A binder at this site on Stage V sporulation protein S, from Chloroflexota, has to satisfy mixed chemistry: exposed aliphatic and aromatic side chains lie among acidic ones, beside strand backbone that needs hydrogen-bond partners. The binder here is a nanobody, numbered sequentially along its chain. All structures and changes in binding are predictions, not measurements.

Target sequence: MDVIRVASQSDAHALAGAIAAAIRAHLQAEVQAVGPMAVNQASKAIIIAQDCLARDNLRIYCIPRFQQIEIDKEARTAIGFEVAFVEISDENRPNPNGSTP

Starting nanobody: QVQLQESGGGLVQAGGSLRLSCAASGNISNYLLRGWYRQAPGKEREFVAGILRLGTTMYADSVKGRFTISRDNAKNTVYLQMNSLKPEDTAVYYCAVLRRTYRSIREFDAYWGQGTQVTVSS

Structure prediction before any mutation:
Amino acid sequence: MDVIRVASQSDAHALAGAIAAAIRAHLQAEVQAVGPMAVNQASKAIIIAQDCLARDNLRIYCIPRFQQIEIDKEARTAIGFEVAFVEISDENRPNPNGSTP
Amino acid sequence: QVQLQESGGGLVQAGGSLRLSCAASGNISNYLLRGWYRQAPGKEREFVAGILRLGTTMYADSVKGRFTISRDNAKNTVYLQMNSLKPEDTAVYYCAVLRRTYRSIREFDAYWGQGTQVTVSS
Repeated sequence: MDVIRVASQSDAHALAGAIAAAIRAHLQAEVQAVGPMAVNQASKAIIIAQDCLARDNLRIYCIPRFQQIEIDKEARTAIGFEVAFVEISDENRPNPNGSTP
Repeated sequence: QVQLQESGGGLVQAGGSLRLSCAASGNISNYLLRGWYRQAPGKEREFVAGILRLGTTMYADSVKGRFTISRDNAKNTVYLQMNSLKPEDTAVYYCAVLRRTYRSIREFDAYWGQGTQVTVSS
């Protein structure tokens, strides 16, 4: 599974498509962004991907973490997003209070 | 602990159909995903289709519209109906059941069957 690398000028809608495709094909996704503008685009892409995947009864969530990476033999700090999902259904939609029958 | 047994593979002409079955030795209805992966010679194992615990189905783009996954919880069995088969569908097909670990939201414990050969000739 390849990491979805985000640049400052990346199109958030195209990224969202890639994230949704990864969730559908690989049951997970990893998104990596370096710098504040790329992190902004990654965040927007995850939000848009959630809208797409909700139609398939999936709700995504992510855990962000710092990653040390090497670009041109220099250490850089990236933000990585580990993206996973849970299943929802109209008949079994979670109660906001967390109660189950 | 769970044992998975695939059946239904074989040789079929392009455009034909096959139905794979995967019977489990115990109750698998609570696993996150029950599904099928495949591996062609010289390639990595890839996801084909899966059915989630509450019934949501998922398909690889290459098989969407041609393959249908279904289940019979009473028989602890998962099925893959493969229609409009193409030579590029030739692979060993593996049944799998997956559940999350507590260590990572992306990590799964997986149990695999032995595999069944599907060969699609032109």

At the outset, the binder's CDR2 forms backbone hydrogen bonds with target Glu87, and binder Leu33, Met58, Leu98 and Phe108 surround target Leu27. Edits always refer to the binder, and each design is compared with the incumbent, the best so far.

## Design 1

Predicted binding after R53G+G55R+R100L+I105L is reduced. In the incumbent, binder Arg53 and Gly55 make backbone hydrogen bonds to target Glu87, Arg100 bonds to the backbone of target Phe85, and Ile105 rests on target Tyr61, Ile63 and Ala84. The variant has no reliable pose, and no single edit can be blamed.

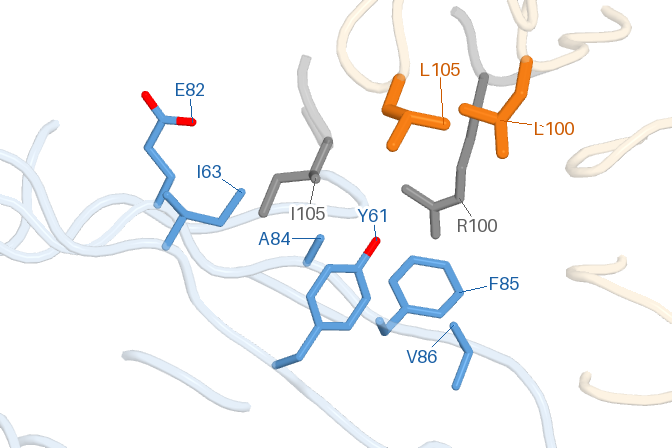
R100L+I105L laid onto the earlier pose near target Tyr61, Ile63 and Phe85, with old side chains gray, new ones orange and target residues blue. Dashes in these pictures mark polar contacts in a single prediction; a bond that most other predictions lack is treated as absent in the text.

## Design 2

Per the model, R100I impairs recognition of the target. Isoleucine in this CDR3 position cannot replace arginine's side-chain hydrogen bond to the backbone of target Phe85. That loss may be why no dependable pose emerges.

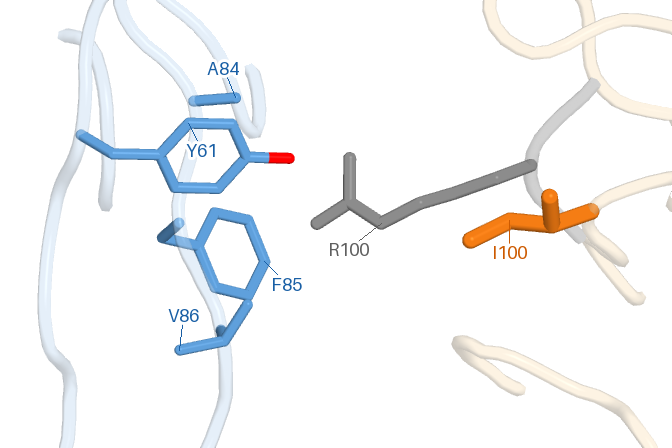
R100I laid onto the earlier pose, near target Tyr61, Phe85 and Val86.

## Design 3

According to the structural model, L54Q greatly increases binding. In CDR2, Gln54 keeps leucine's backbone bond and packing with target Glu87 and also reaches Ser89. Binder Thr56 gains a hydrogen bond to target Asn57, Phe47 meets target Leu27, and Met58 trades target Arg24 for Phe85. A polar side chain plausibly suits this polar, acidic stretch better than leucine. This design becomes the incumbent.

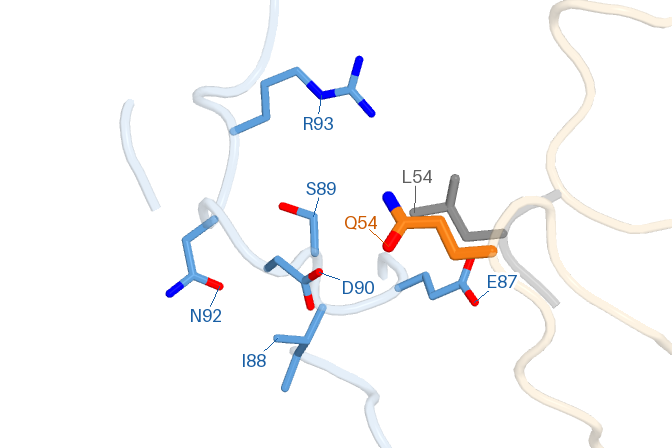
L54Q beside target Glu87, Ser89 and Asp90.

## Design 4

Checked in silico, R100K+R106L looks like a wash. Binder Lys100 keeps the bond to the target's Phe85 backbone and adds one to Tyr61. Leu106 gives up arginine's salt bridge to target Glu30 and hydrogen bond to Gln28, but also escapes the like charge of target Arg65. These changes may offset one another, and the incumbent stays.

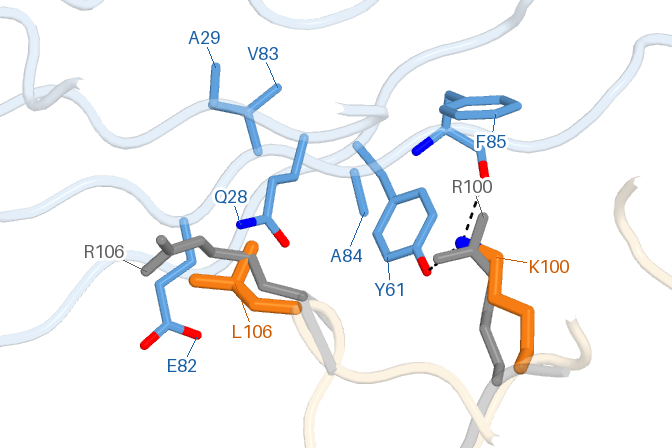
R100K+R106L among target Gln28, Tyr61, Glu82 and Phe85.

## Design 5

Introducing R100N decreases predicted affinity. Asparagine, apparently too short to reach the target's Phe85 backbone, only grazes Val86, and binder Ile105 loses contact with target Cys62. The edit is not retained.

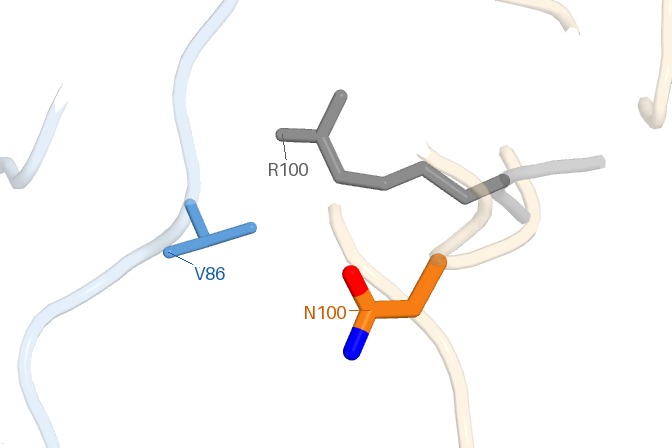
R100N near target Val86, with the old binder laid onto the new pose.

## Design 6

Computed binding after I105L+R106L is improved. Binder Leu105 covers the same target residues as isoleucine (Tyr61, Cys62, Ile63, Glu82 and Ala84) and adds a backbone hydrogen bond to Glu82. Leu106 lies against target Gln28, Glu30 and Glu82, without arginine's salt bridge or its repulsion from Arg65. The pair may seat CDR3 more closely on the target's strands, and both edits are carried forward.

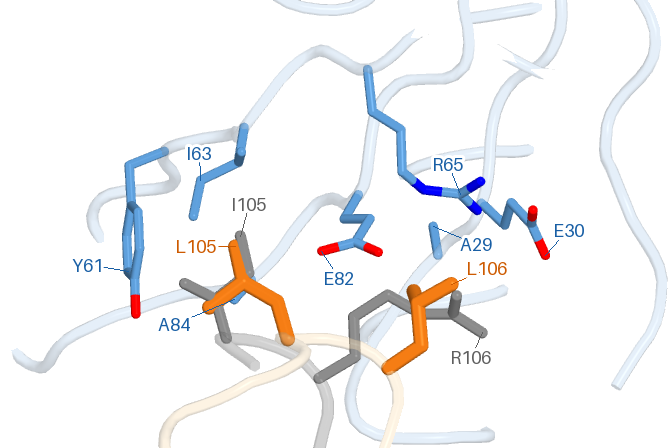
I105L+R106L against target Glu30, Tyr61, Ile63, Arg65 and Glu82.

## Design 7

Per the model, Q54N+L106H severely impairs recognition. The shorter Asn54 bonds to the backbone of target Ile88 but loses Ser89, and binder positions 54 to 56 forfeit their backbone bonds to target Glu87. His106 touches only target Glu82. A new salt bridge from binder Arg53 to Glu87 evidently does not make up for damage in both loops.

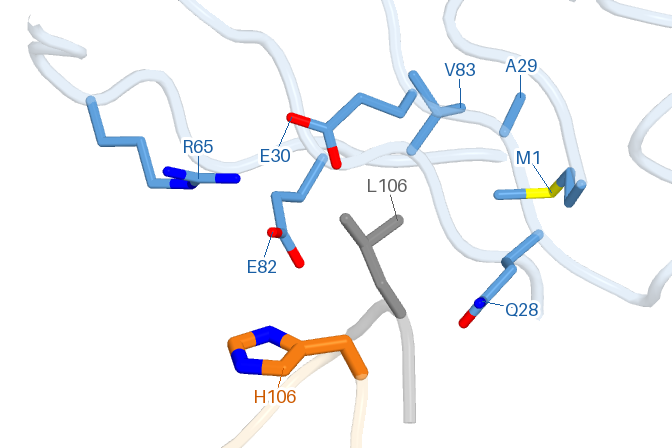
L106H near target Gln28, Glu30 and Glu82.

## Design 8

According to the structural model, R100G+L105Y sharply decreases binding, and no reliable pose remains. Glycine removes the side chain that bonded to target Tyr61 and Phe85, while tyrosine may be too bulky for leucine's place against target Ile63 and Ala84. Either edit could be responsible.

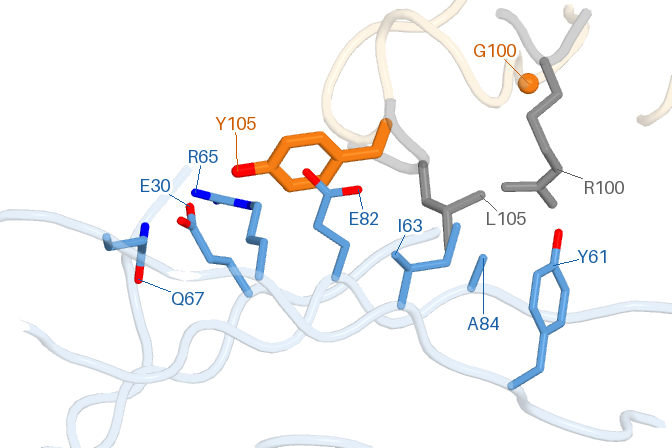
R100G+L105Y laid onto the earlier pose, near target Tyr61, Ile63, Glu82 and Ala84.

## Design 9

Checked in silico, L33F+L106V looks like a major downgrade. Phenylalanine in CDR1 could crowd target Leu27, and valine may fall short of target Gln28, Glu30 and Glu82, which leucine touched. With no trustworthy pose, both explanations remain conjecture.

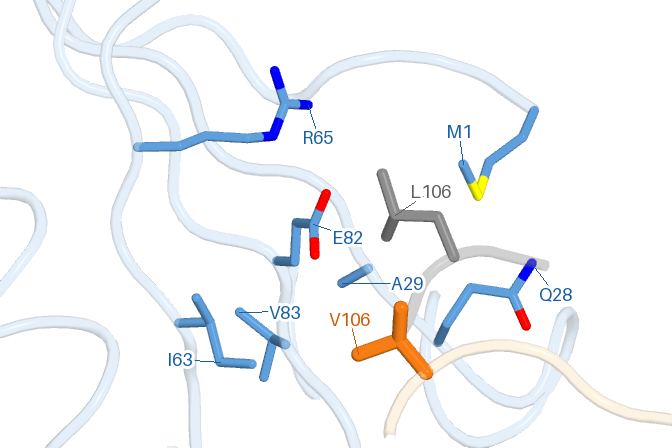
L106V laid onto the earlier pose, near target Gln28 and Glu82.

## Design 10

Introducing Q54R+R100N+T101S+Y102L increases predicted affinity. Binder Arg54 keeps glutamine's contacts with target Glu87 and Ser89 and adds a salt bridge to Asp90. Asn100 exchanges arginine's hydrogen bonds for glancing contacts, and positions 101 and 102 have no steady target contact before or after. Since R100N alone was unfavorable, the salt bridge is the likeliest source of the gain, though it is not isolated. All four edits enter the incumbent.

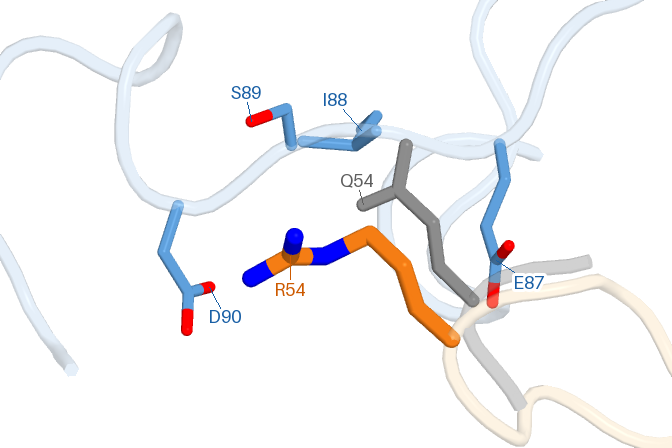
Q54R beside target Glu87, Ser89 and Asp90.

## Design 11

Predicted binding after G55N+L98F+L105V+L106F is greatly reduced. Binder Asn55 still bonds to target Glu87 and Phe98 still touches Leu27, but Val105 merely brushes target Tyr61, while Phe106 moves onto Ile63 and Ala84. The pose shifts, separating binder Phe47 and Met58 from target Leu27. Valine may underfill the hydrophobic patch, although any of the edits could contribute.

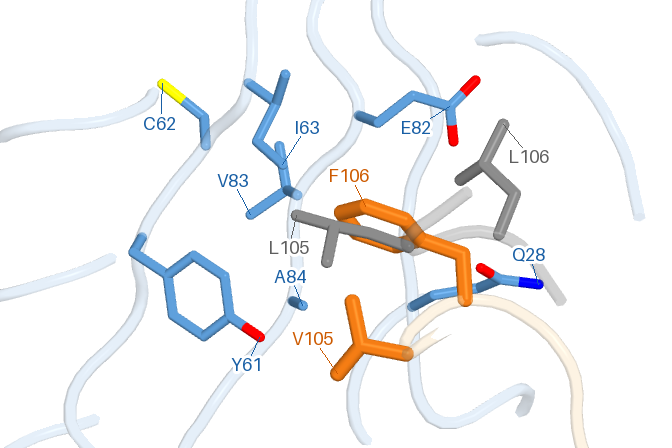
L105V+L106F among target Gln28, Tyr61, Ile63 and Ala84.

## Design 12

Per the model, R54E+L98V strongly impairs recognition, leaving the pose unresolved. Glutamate puts a negative charge where arginine paired with target Asp90, beside Glu87, so repulsion is plausible. Valine also shortens a side chain that leaned on target Leu27, and the two effects cannot be separated.

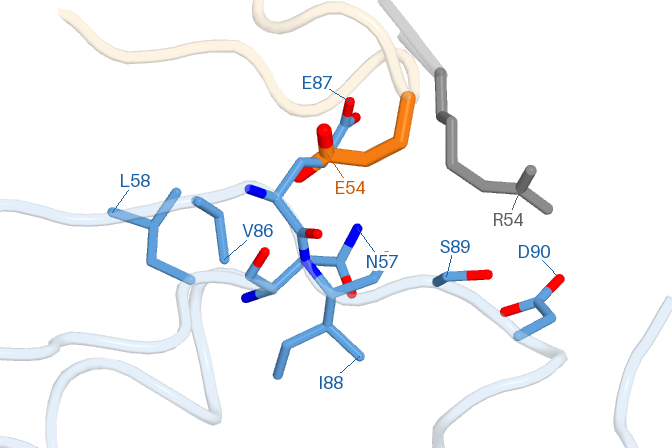
R54E laid onto the earlier pose, near target Glu87, Ser89 and Asp90.

## Design 13

According to the structural model, N100G greatly decreases binding. Asparagine only grazed target Leu27, Tyr61, Ala84 and Phe85, so lost contacts at this position explain little. Yet the pose shifts: binder Ser101 moves onto target Leu27, and Gly55 and Thr56 lose their backbone bonds to target Glu87. Glycine may loosen CDR3 enough to disturb the whole interface.

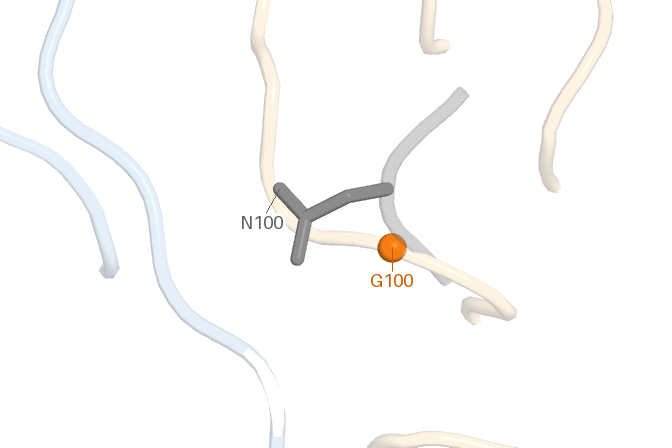
N100G with the old binder laid onto the new pose, and no target residue close enough to be drawn.

## Design 14

Checked in silico, R53K looks about even. Both binder residues hydrogen-bond to target Glu87 through the backbone, so an exchange of basic side chains presumably matters little. The incumbent keeps Arg53.

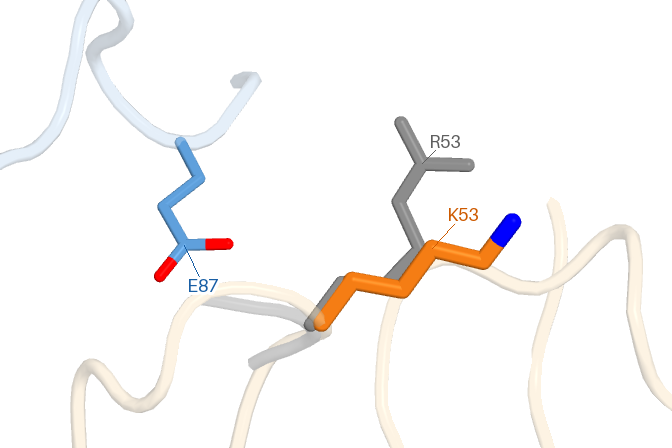
R53K beside target Glu87.

## Design 15

Introducing L52I+R54N sharply decreases predicted affinity. Binder Ile52 loses target Phe85, and Asn54 keeps only its backbone bond to target Glu87, reaching neither Ser89 nor Asp90. The pose moves, and binder Arg53 and Gly55 lose their backbone bonds to Glu87. As in design 7, Asn54 accompanies a disrupted CDR2 and a new Arg53 salt bridge to Glu87, which suggests that position 54 needs length.

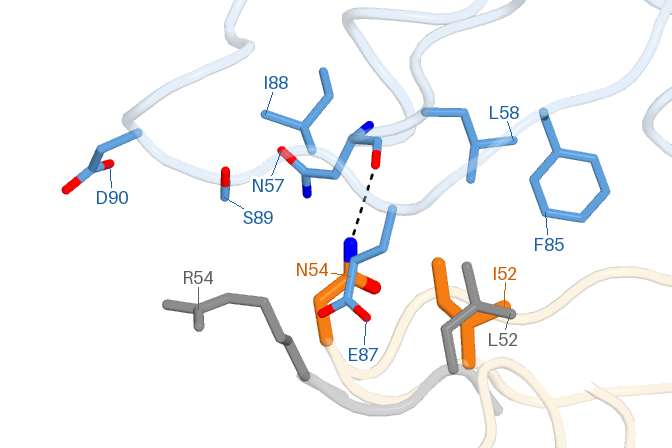
L52I+R54N near target Phe85, Glu87, Ser89 and Asp90.

## Design 16

Computed binding after L33Y+L52F+L98Y+L106K is much reduced, with no credible pose. Aromatic rings replace leucines that packed against target Leu27, Phe85 and Glu87, and may overfill those spaces. Lysine also returns positive charge to the vicinity of target Arg65. The individual contributions are unknown.

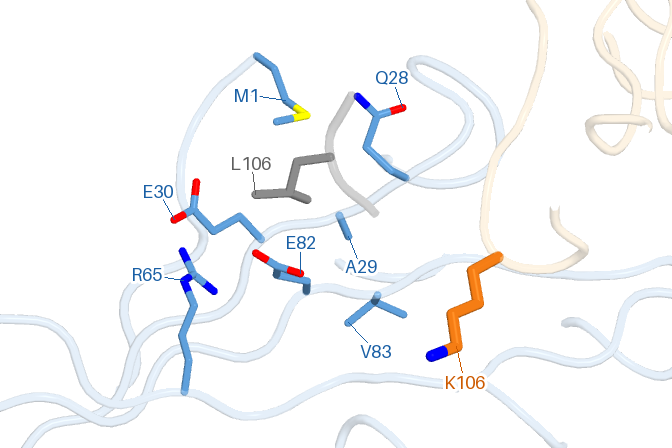
L106K laid onto the earlier pose, near target Gln28, Glu30, Arg65 and Glu82.

## Design 17

Per the model, R34M+N100K+S104G+L105I severely impairs recognition. Binder position 34 has no steady target contact either way, and Lys100 gains a hydrogen bond to target Tyr61. However, Gly104 loses serine's bond to target Glu82, and Ile105 loses both the backbone bond to Glu82 and contact with Cys62. Binder Leu106 and Phe108 also let go of target Glu30 and Gln28, respectively, suggesting a less well seated CDR3.

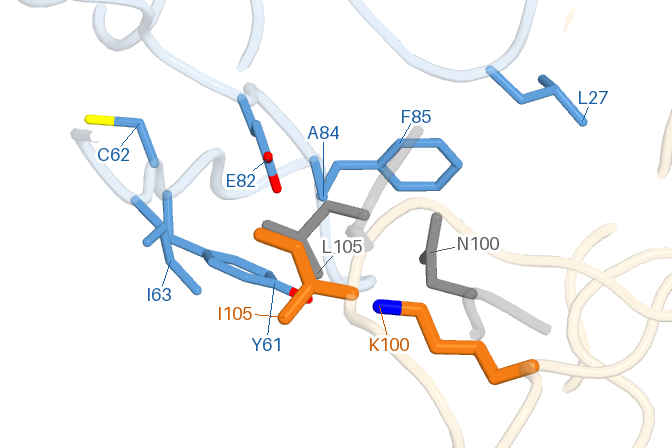
N100K+L105I among target Tyr61, Cys62, Glu82 and Phe85.

## What the predictions favor

The best overall is design 10, which carries L54R+R100N+T101S+Y102L+I105L+R106L relative to the start. It is predicted to bind far better than the starting nanobody, with a confidently modelled interface.

Final nanobody: QVQLQESGGGLVQAGGSLRLSCAASGNISNYLLRGWYRQAPGKEREFVAGILRRGTTMYADSVKGRFTISRDNAKNTVYLQMNSLKPEDTAVYYCAVLRNSLRSLLEFDAYWGQGTQVTVSS

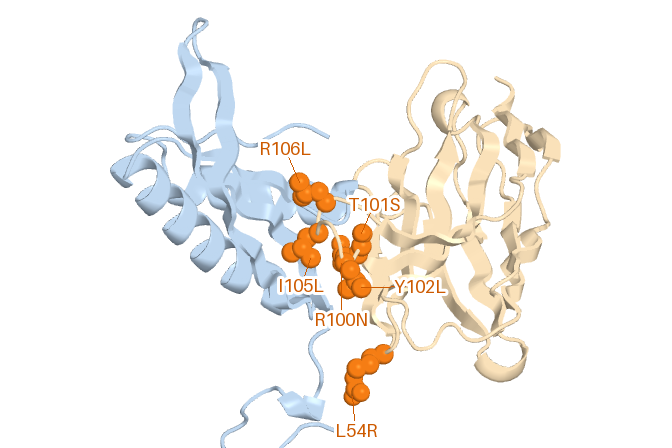
The final complex, with the target pale blue, the binder pale orange and side chains that differ from the start as orange spheres.

The predictions favor a CDR2 whose positions 53 to 56 hold target Glu87 through backbone hydrogen bonds. Position 54 does best with a long polar side chain, either glutamine or an arginine that reaches target Asp90. Position 53 accepts arginine or lysine.

In CDR3, they favor leucine at 105, covering target Tyr61, Ile63 and Ala84, and at 106, against target Gln28, Glu30 and Glu82. Binder Ser104 and the Leu105 backbone add hydrogen bonds to Glu82. Position 100 depends on context: arginine outperforms isoleucine and asparagine in single edits, yet asparagine serves in the final combination. Binder Leu33, Phe47, Met58, Leu98 and Phe108 enclose target Leu27, while Leu52 covers target Phe85.

Glycine and isoleucine at 100 are disfavored on their own. Asparagine or glutamate at 54, and aromatic or β-branched replacements for the interface leucines, also look best avoided, although that evidence comes only from combined edits.